Mutational analysis of a nanobody designed against the aspartate carbamoyltransferase regulatory chain

The target was the aspartate carbamoyltransferase regulatory chain from Porphyromonadaceae.

Target sequence: MNKDKMLVEAIRDGIVLDHIPAEKLFQIVALLHLDELSTPVTIGNNLLSARQERKGIIKMAGHFVSAEEIDKIALLAPNVHLNVIRDYQVVEKRKVSLPSEIHGLVRCSNPKCITNAEPMQTFFHTSIEETKGAKAVLECHYCGRKTRAEEAELL

Starting nanobody (VHH), numbered sequentially: EVQLVESGGGLVQPGGSLRLSCAASGFNLSLYDMGWFRQAPGQEREFVALIDSYSGDTDYSDSARGRFTISRDNAKNTVYLQMNSLKPEDTGVYFCAASTFLSPGNPVFADYWGQGTQVTVSS

Folding the sequences together gives this model.
Amino acid sequence: MNKDKMLVEAIRDGIVLDHIPAEKLFQIVALLHLDELSTPVTIGNNLLSARQERKGIIKMAGHFVSAEEIDKIALLAPNVHLNVIRDYQVVEKRKVSLPSEIHGLVRCSNPKCITNAEPMQTFFHTSIEETKGAKAVLECHYCGRKTRAEEAELL
Amino acid sequence: EVQLVESGGGLVQPGGSLRLSCAASGFNLSLYDMGWFRQAPGQEREFVALIDSYSGDTDYSDSARGRFTISRDNAKNTVYLQMNSLKPEDTGVYFCAASTFLSPGNPVFADYWGQGTQVTVSS
């Protein structure tokens, strides 16, 4: 017999981001402009995961993220789990990851790059650099400048 | 229609064992964090065990660690709690929970609850 009252309601349609590093939670809140939403948003931080690590979660009712937003999340916090909910059910669960090509999301760190001089979209290729512990590296398509993903400047 | 149905409870002597089952219907159990909680009369529901949907990592309350094991069988859409070395303080109603995420000690985040199965440990 279930005697407890549910305090946080299940969402019908929307998303849940789970396993957000606790220190990245508010950057993701800002990235997604959650302060501008009028539908229910649930934010928790410093929760414990099954591995006893601190994590954040964001639950958005009636709101979904674009592919561009997912790529920005992956730049800030790889390993975030995305749950897509339709009709009260999880219909997709996956770990966010960087795509092989990133357009218009990252500023090139080379001040001489044409993308810093002209009104054009930036373009980067992602790769894994094994000599640095399998870390993601962004290479500018136009000038060849390489930047670690965790040091990238988001536009 | 989402349902969680627990079974396997009963009366057992101290030191005994029980295996609880929780059959899920109306959703794919493999996409959800699953957990077990328990409630003694007059007390709040407390965390017992959880299993992470993606990694399969498990966690237990201090009282359950070393004695209880959570597992799941995705083909049967069922999660289990093997309870060994049972003590009278384990007596209570055991609830299965499912959520897009679970955190130890935070039952407020569960999306779905079963009706519960009674476990009574007495001599």

All structures and binding outcomes described here came from computed models of the complex rather than from measurements.

Round 1 applied L31F+F101D+S103D to the starting binder, the initial reference. Binder L31 lay against target V90, F101 against target V16, D18 and I57, and S103 hydrogen-bonded to the target L48 backbone. Predicted binding was greatly reduced, and no reliable pose emerged. An aspartate beside target D18 may have been repelled, although the mutations were not tested separately.

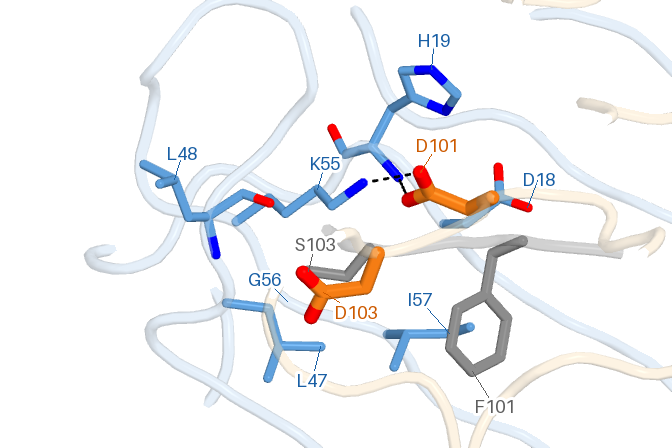
F101D and S103D near target D18, L48 and I57, with old side chains gray, new ones orange and target residues blue. Here and below, any dashes link polar atoms that lie close in one sampled model; a bond that most other predictions lack is treated as absent in the text.

Round 2 tested L50W+T100R+V108Y. Binder L50 touched target A50, and V108 touched target L7 and V8. T100 sat against target V16, I85 and V90, with a backbone hydrogen bond to target K93. The variant underperformed severely in silico and could not be placed with confidence. All three side chains grew, so crowding of these nonpolar contacts was plausible.

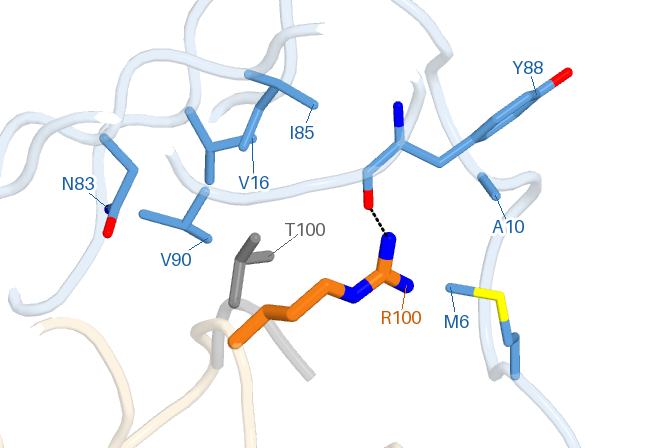
T100R beside target V16, I85 and V90.

Round 3 introduced Y32S+L50M+S103I. Binder Y32 rested on target V90 and hydrogen-bonded to its backbone, L50 touched target A50, and S103 bonded to the target L48 backbone. The combination was computed to be unfavorable. M50 kept its contact, but S32 made no stable one, and I103 traded the hydrogen bond for packing on target L47. Binder L102 also lost its bond to target K55. The new packing probably could not repay the missing hydrogen bonds.

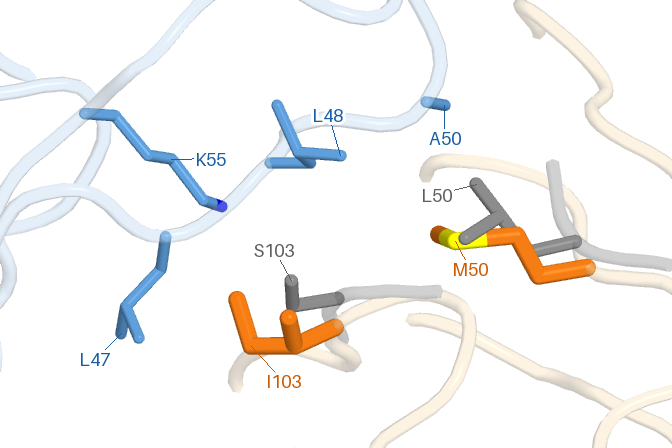
S103I and L50M with target L47, L48 and A50.

Round 4 altered CDR2 with D52M+Y54Q+D57Y. Binder D52 hydrogen-bonded to target H19, Y54 lay against target H81 and K95, and D57 formed a salt bridge with target R51. Predicted binding was reduced. M52 and Y57 both met target A50, Y57 still touched R51, and Q54 contacted target K93. Losing the hydrogen bond and salt bridge may have outweighed this packing.

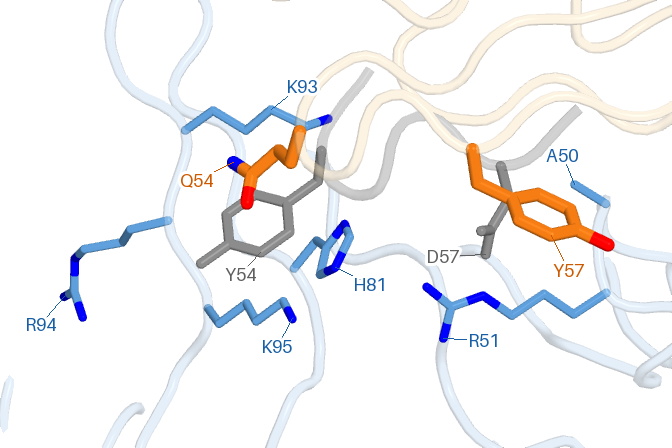
Y54Q and D57Y with target R51, H81, K93 and K95.

Round 5 made the single CDR3 mutation F101G, removing a ring that contacted target V16, D18 and I57. The variant outperformed the reference in silico and replaced it. G101 only grazed the target, and T100 lost contacts with target V90 and K93. However, binder F27 reached target Q89, F109 reached target I57, and V108 formed a main-chain hydrogen bond with target V8. Removing the ring apparently let the loop settle differently against the target strands.

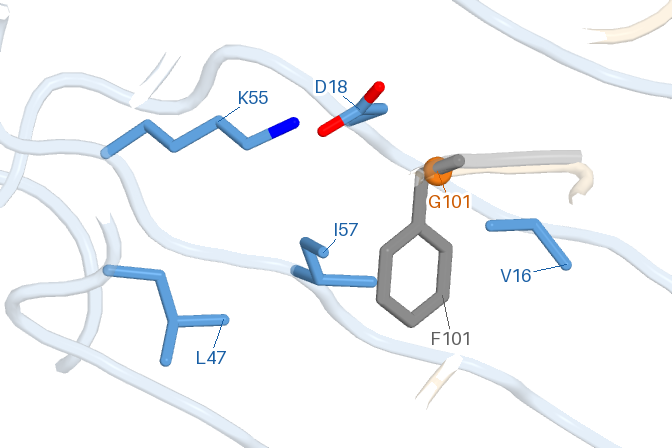
F101G with target V16, D18 and I57.

Round 6 tested D52M+V108W+D111W. Binder D52 bonded to target H19, V108 contacted target L7 and the V8 backbone, and D111 formed a salt bridge with target K59. By the model, the variant was far less likely to bind. Its pose was uncertain, leaving both the lost carboxylates and the bulky tryptophans as possible causes.

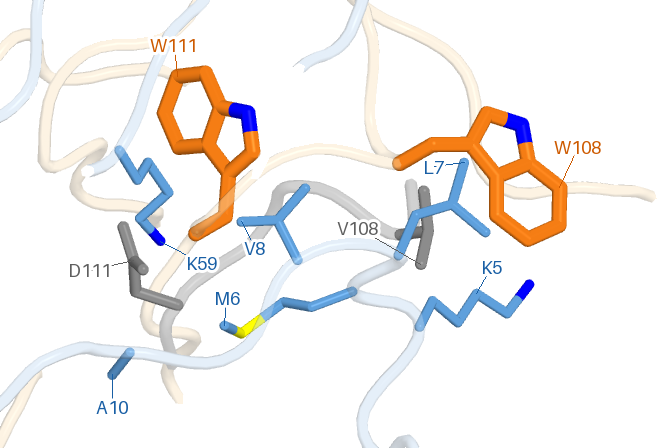
V108W and D111W near target L7, V8 and K59.

Round 7 introduced D52E+L102I+G105N. Binder D52 bonded to target H19, the L102 backbone bonded to target K55, and G105 had no stable contact. Predicted binding was improved, and this variant became the reference. E52 and I102 kept the existing bonds. E52 also gained packing and a backbone partner at target A50, while N105 lay against target L47 and L48 and bonded to the L48 backbone. Binder F109 gained target T42 and G44, although V108 lost its main-chain bond. The longer polar side chains probably helped by reaching exposed backbone, but neither was tested alone.

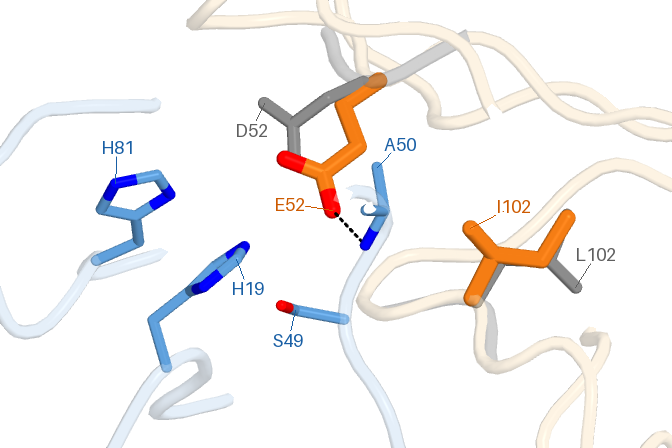
D52E and L102I, shown with target H19, S49 and A50.

Round 8 applied L31H+Y32H+I102R. Binder L31 touched target V90 and V91, Y32 packed and hydrogen-bonded at V90, and the I102 backbone bonded to target K55. The set was computed to be strongly unfavorable. The nanobody adopted another pose, with H31 at target A10, I11 and Y88, H32 at target M6, and R102 at target L48 and S49. The more polar histidines may have suited the valine patch poorly.

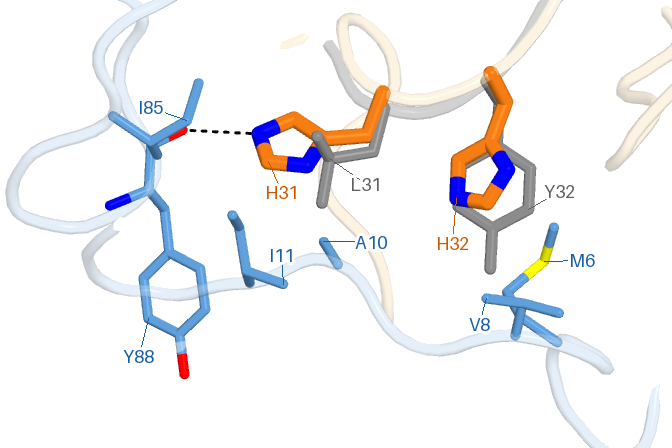
L31H and Y32H near target M6, A10, I11 and Y88, with the old binder superimposed on the new pose.

Round 9 tested P107Q, at a CDR3 position without a persistent target contact. Predicted binding was essentially unchanged, and the reference was retained. Binder V108 gained packing on target V8, but Q107 found no partner, consistent with a position contributing little to the interface.

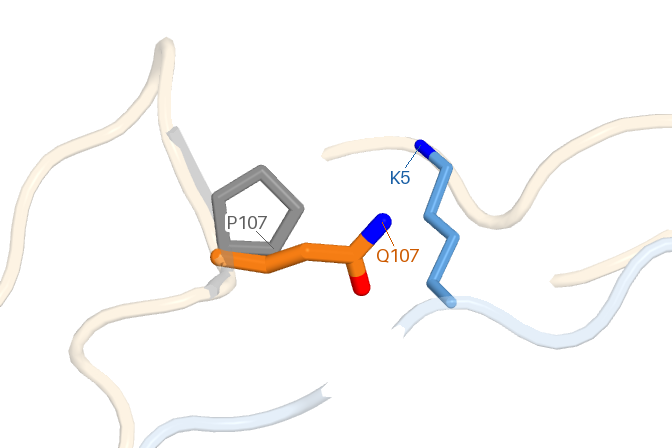
P107Q with target K5.

Round 10 combined G101N+N105D+Y112L. Binder G101 lightly brushed target D18, K55 and I57, and N105 engaged target L47 and L48. Y112 touched target A10 and bonded to the target Y88 backbone. The variant underperformed in silico. N101 packed on D18 and I57, and D105 kept the L48 bond while adding a salt bridge to target R54. However, L112 lost steady contact and binder F109 left target T42 and G44. Losing the tyrosine or refilling position 101 may have outweighed the new charge pair.

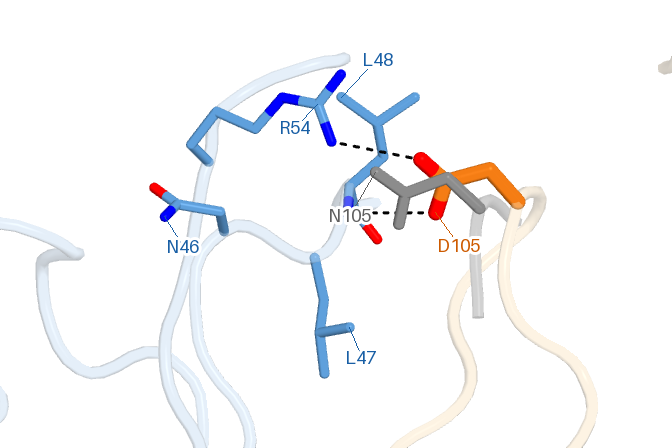
N105D with target L47, L48 and R54.

Round 11 made the mutation S55D at a CDR2 serine with no stable target partner. The change was computed to be about neutral and was not kept. D55 formed a salt bridge with target K95, which perhaps only offset the cost of taking water away from the two charges.

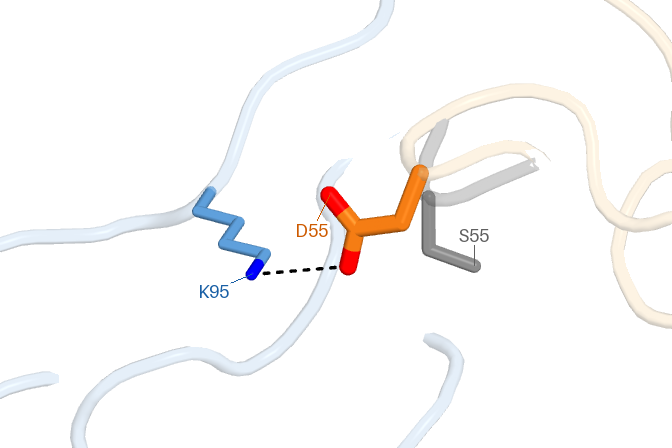
S55D with target K95.

Round 12 tested L31F+T100V+N105G. Binder L31 touched target V90 and V91, T100 touched target V16 and made a backbone bond to target N83, and N105 engaged target L47 and L48. The model rated the variant less likely to bind. F31 added contact with target K93, and V100 packed on V16, N83 and V90 without the hydrogen bond. G105 made no lasting contact, and binder E52 lost its bond to target H19. Extra nonpolar contact again seemed a poor substitute for the lost polar interactions.

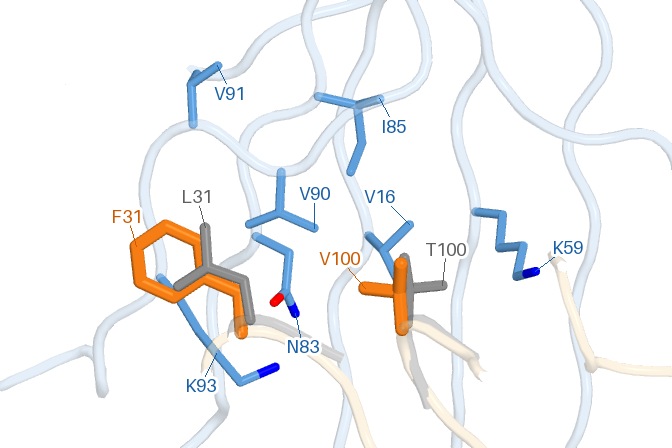
T100V and L31F with target V16, N83, V90, V91 and K93.

Round 13 introduced E52Y, replacing the glutamate that bonded to target H19 and the target A50 backbone. Predicted binding was sharply reduced, and the model found no dependable pose. The rigid ring probably could not fit where the flexible carboxylate side chain had bridged two partners.

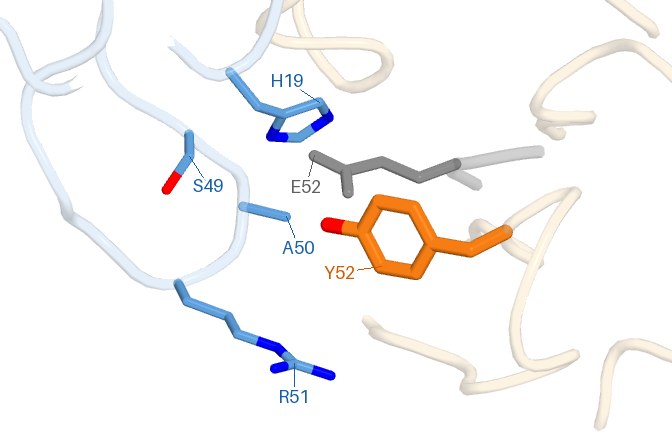
E52Y near target H19, A50 and R51.

Round 14 tested D57E, lengthening the aspartate that packed and paired with target R51. The variant performed about as well as the reference in silico and was not adopted. E57 preserved both interactions, suggesting that this site accommodated either length of acidic side chain.

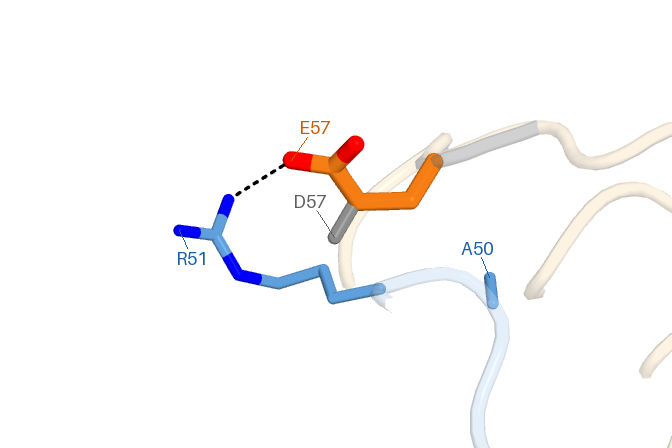
D57E with target A50 and R51.

Round 15 applied P107Q+V108S+A110V. Binder P107 had no stable contact, while V108 and A110 only skimmed target V8. The combination was computed to be favorable and became the reference. S108 restored the main-chain bond with V8, whereas Q107 stayed free and V110 remained marginal. Because P107Q alone had been neutral, better backbone alignment near position 108 was a plausible explanation, though no single mutation could be credited.

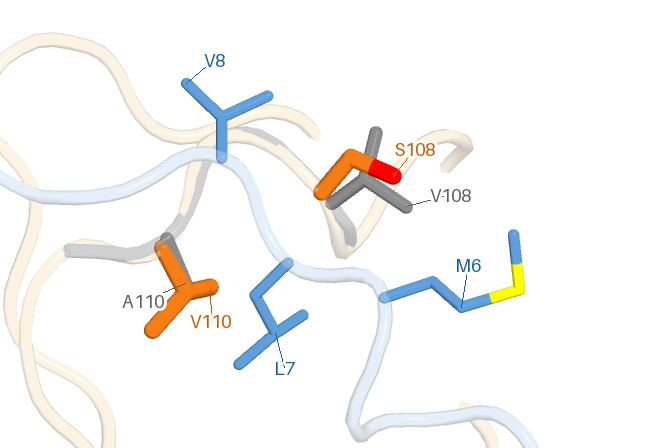
V108S and A110V with target M6, L7 and V8.

Round 16 tested D33K+D57Q+P104L. Binder D33 lay near the like-charged target D18 and formed a salt bridge with target K93. D57 paired with target R51, and P104 rested on target L48. By the model, binding became far less likely, and no reliable pose remained. Removing the acidic partners of two basic target residues may have been responsible.

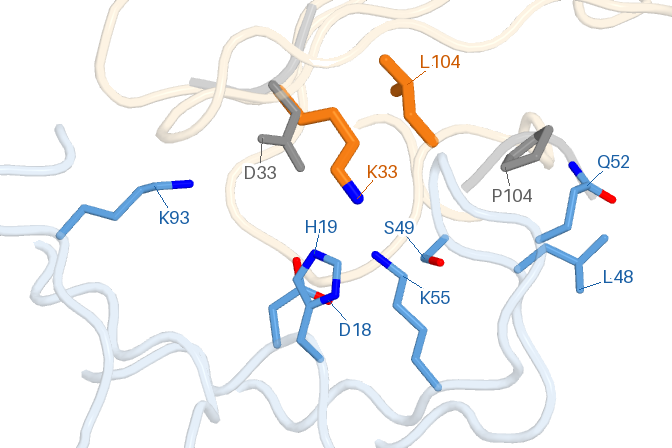
D33K and P104L near target D18, L48 and K93, with the variant superimposed on the reference pose.

Round 17 made the single mutation D33F at the same aspartate near target D18 and K93. The variant underperformed by a wide margin in silico and could not be positioned confidently. Any relief of repulsion from D18 was apparently outweighed by the lost salt bridge or the bulk of the ring.

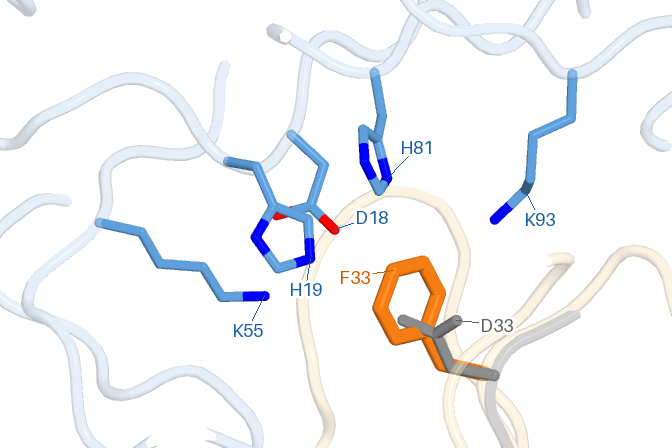
D33F near target D18, H19 and K93, with the variant superimposed on the reference pose.

Round 18 introduced L31I+N105Y+Q107H. Binder L31 touched target V90 and V91 and made a backbone bond to target K93. N105 engaged target L47 and L48, and Q107 had no steady partner. Predicted binding was greatly reduced. I31 retained only V90, Y105 only packing on L48, and H107 remained free. Binder F27, Y54 and T100 also lost contacts with target Q89, R94 and N83, respectively, suggesting that altered side-chain shapes had loosened all three loops.

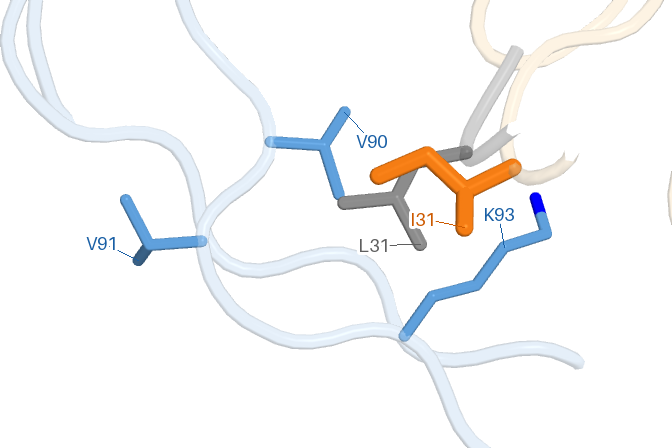
L31I with target V90, V91 and K93.

The best design overall came from round 15 and carried D52E+F101G+L102I+G105N+P107Q+V108S+A110V. It far outperformed the starting nanobody in silico, and its interface was predicted with confidence.

Final sequence: EVQLVESGGGLVQPGGSLRLSCAASGFNLSLYDMGWFRQAPGQEREFVALIESYSGDTDYSDSARGRFTISRDNAKNTVYLQMNSLKPEDTGVYFCAASTGISPNNQSFVDYWGQGTQVTVSS

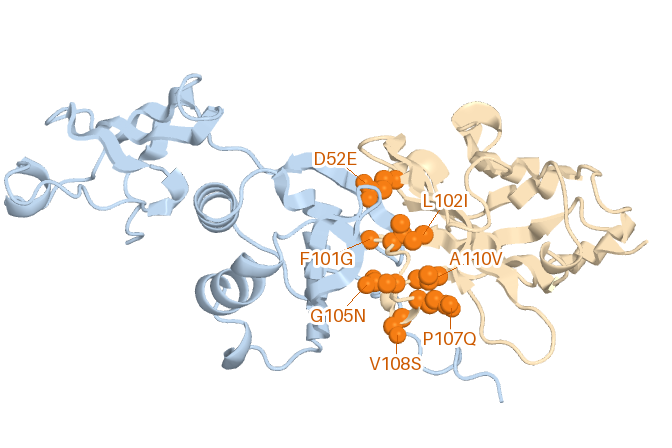
The final complex, with the target pale blue, the binder pale orange and side chains that differ from the start as orange spheres.

Overall, the predictions favored a binder that combined hydrogen bonds to the target backbone with modest nonpolar packing. In CDR1, this meant leucine at 31 and tyrosine at 32 over the patch around target V90. In CDR3, it meant S103 and N105 bonding to the target L48 backbone, S108 pairing main chains with target V8, and Y112 reaching the target Y88 backbone. Binder T100 covered target V16, and F109 covered target T42, G44, L47 and I57. Glycine in place of phenylalanine at 101 was the only predicted gain isolated to one mutation.

The predictions also favored acidic binder residues: D33 facing target K93, E52 bridging target H19 and A50, aspartate or glutamate at 57 facing target R51, and D111 facing target K59. They disfavored the aromatic replacements tried at 33 and 52. With less certainty, because the mutations came in groups, they disfavored large side chains at 100, 105, 108 and 111, and trading hydrogen bonds for nonpolar contact. Glutamine at 107 alone, or an extra salt bridge from position 55, offered no clear predicted benefit.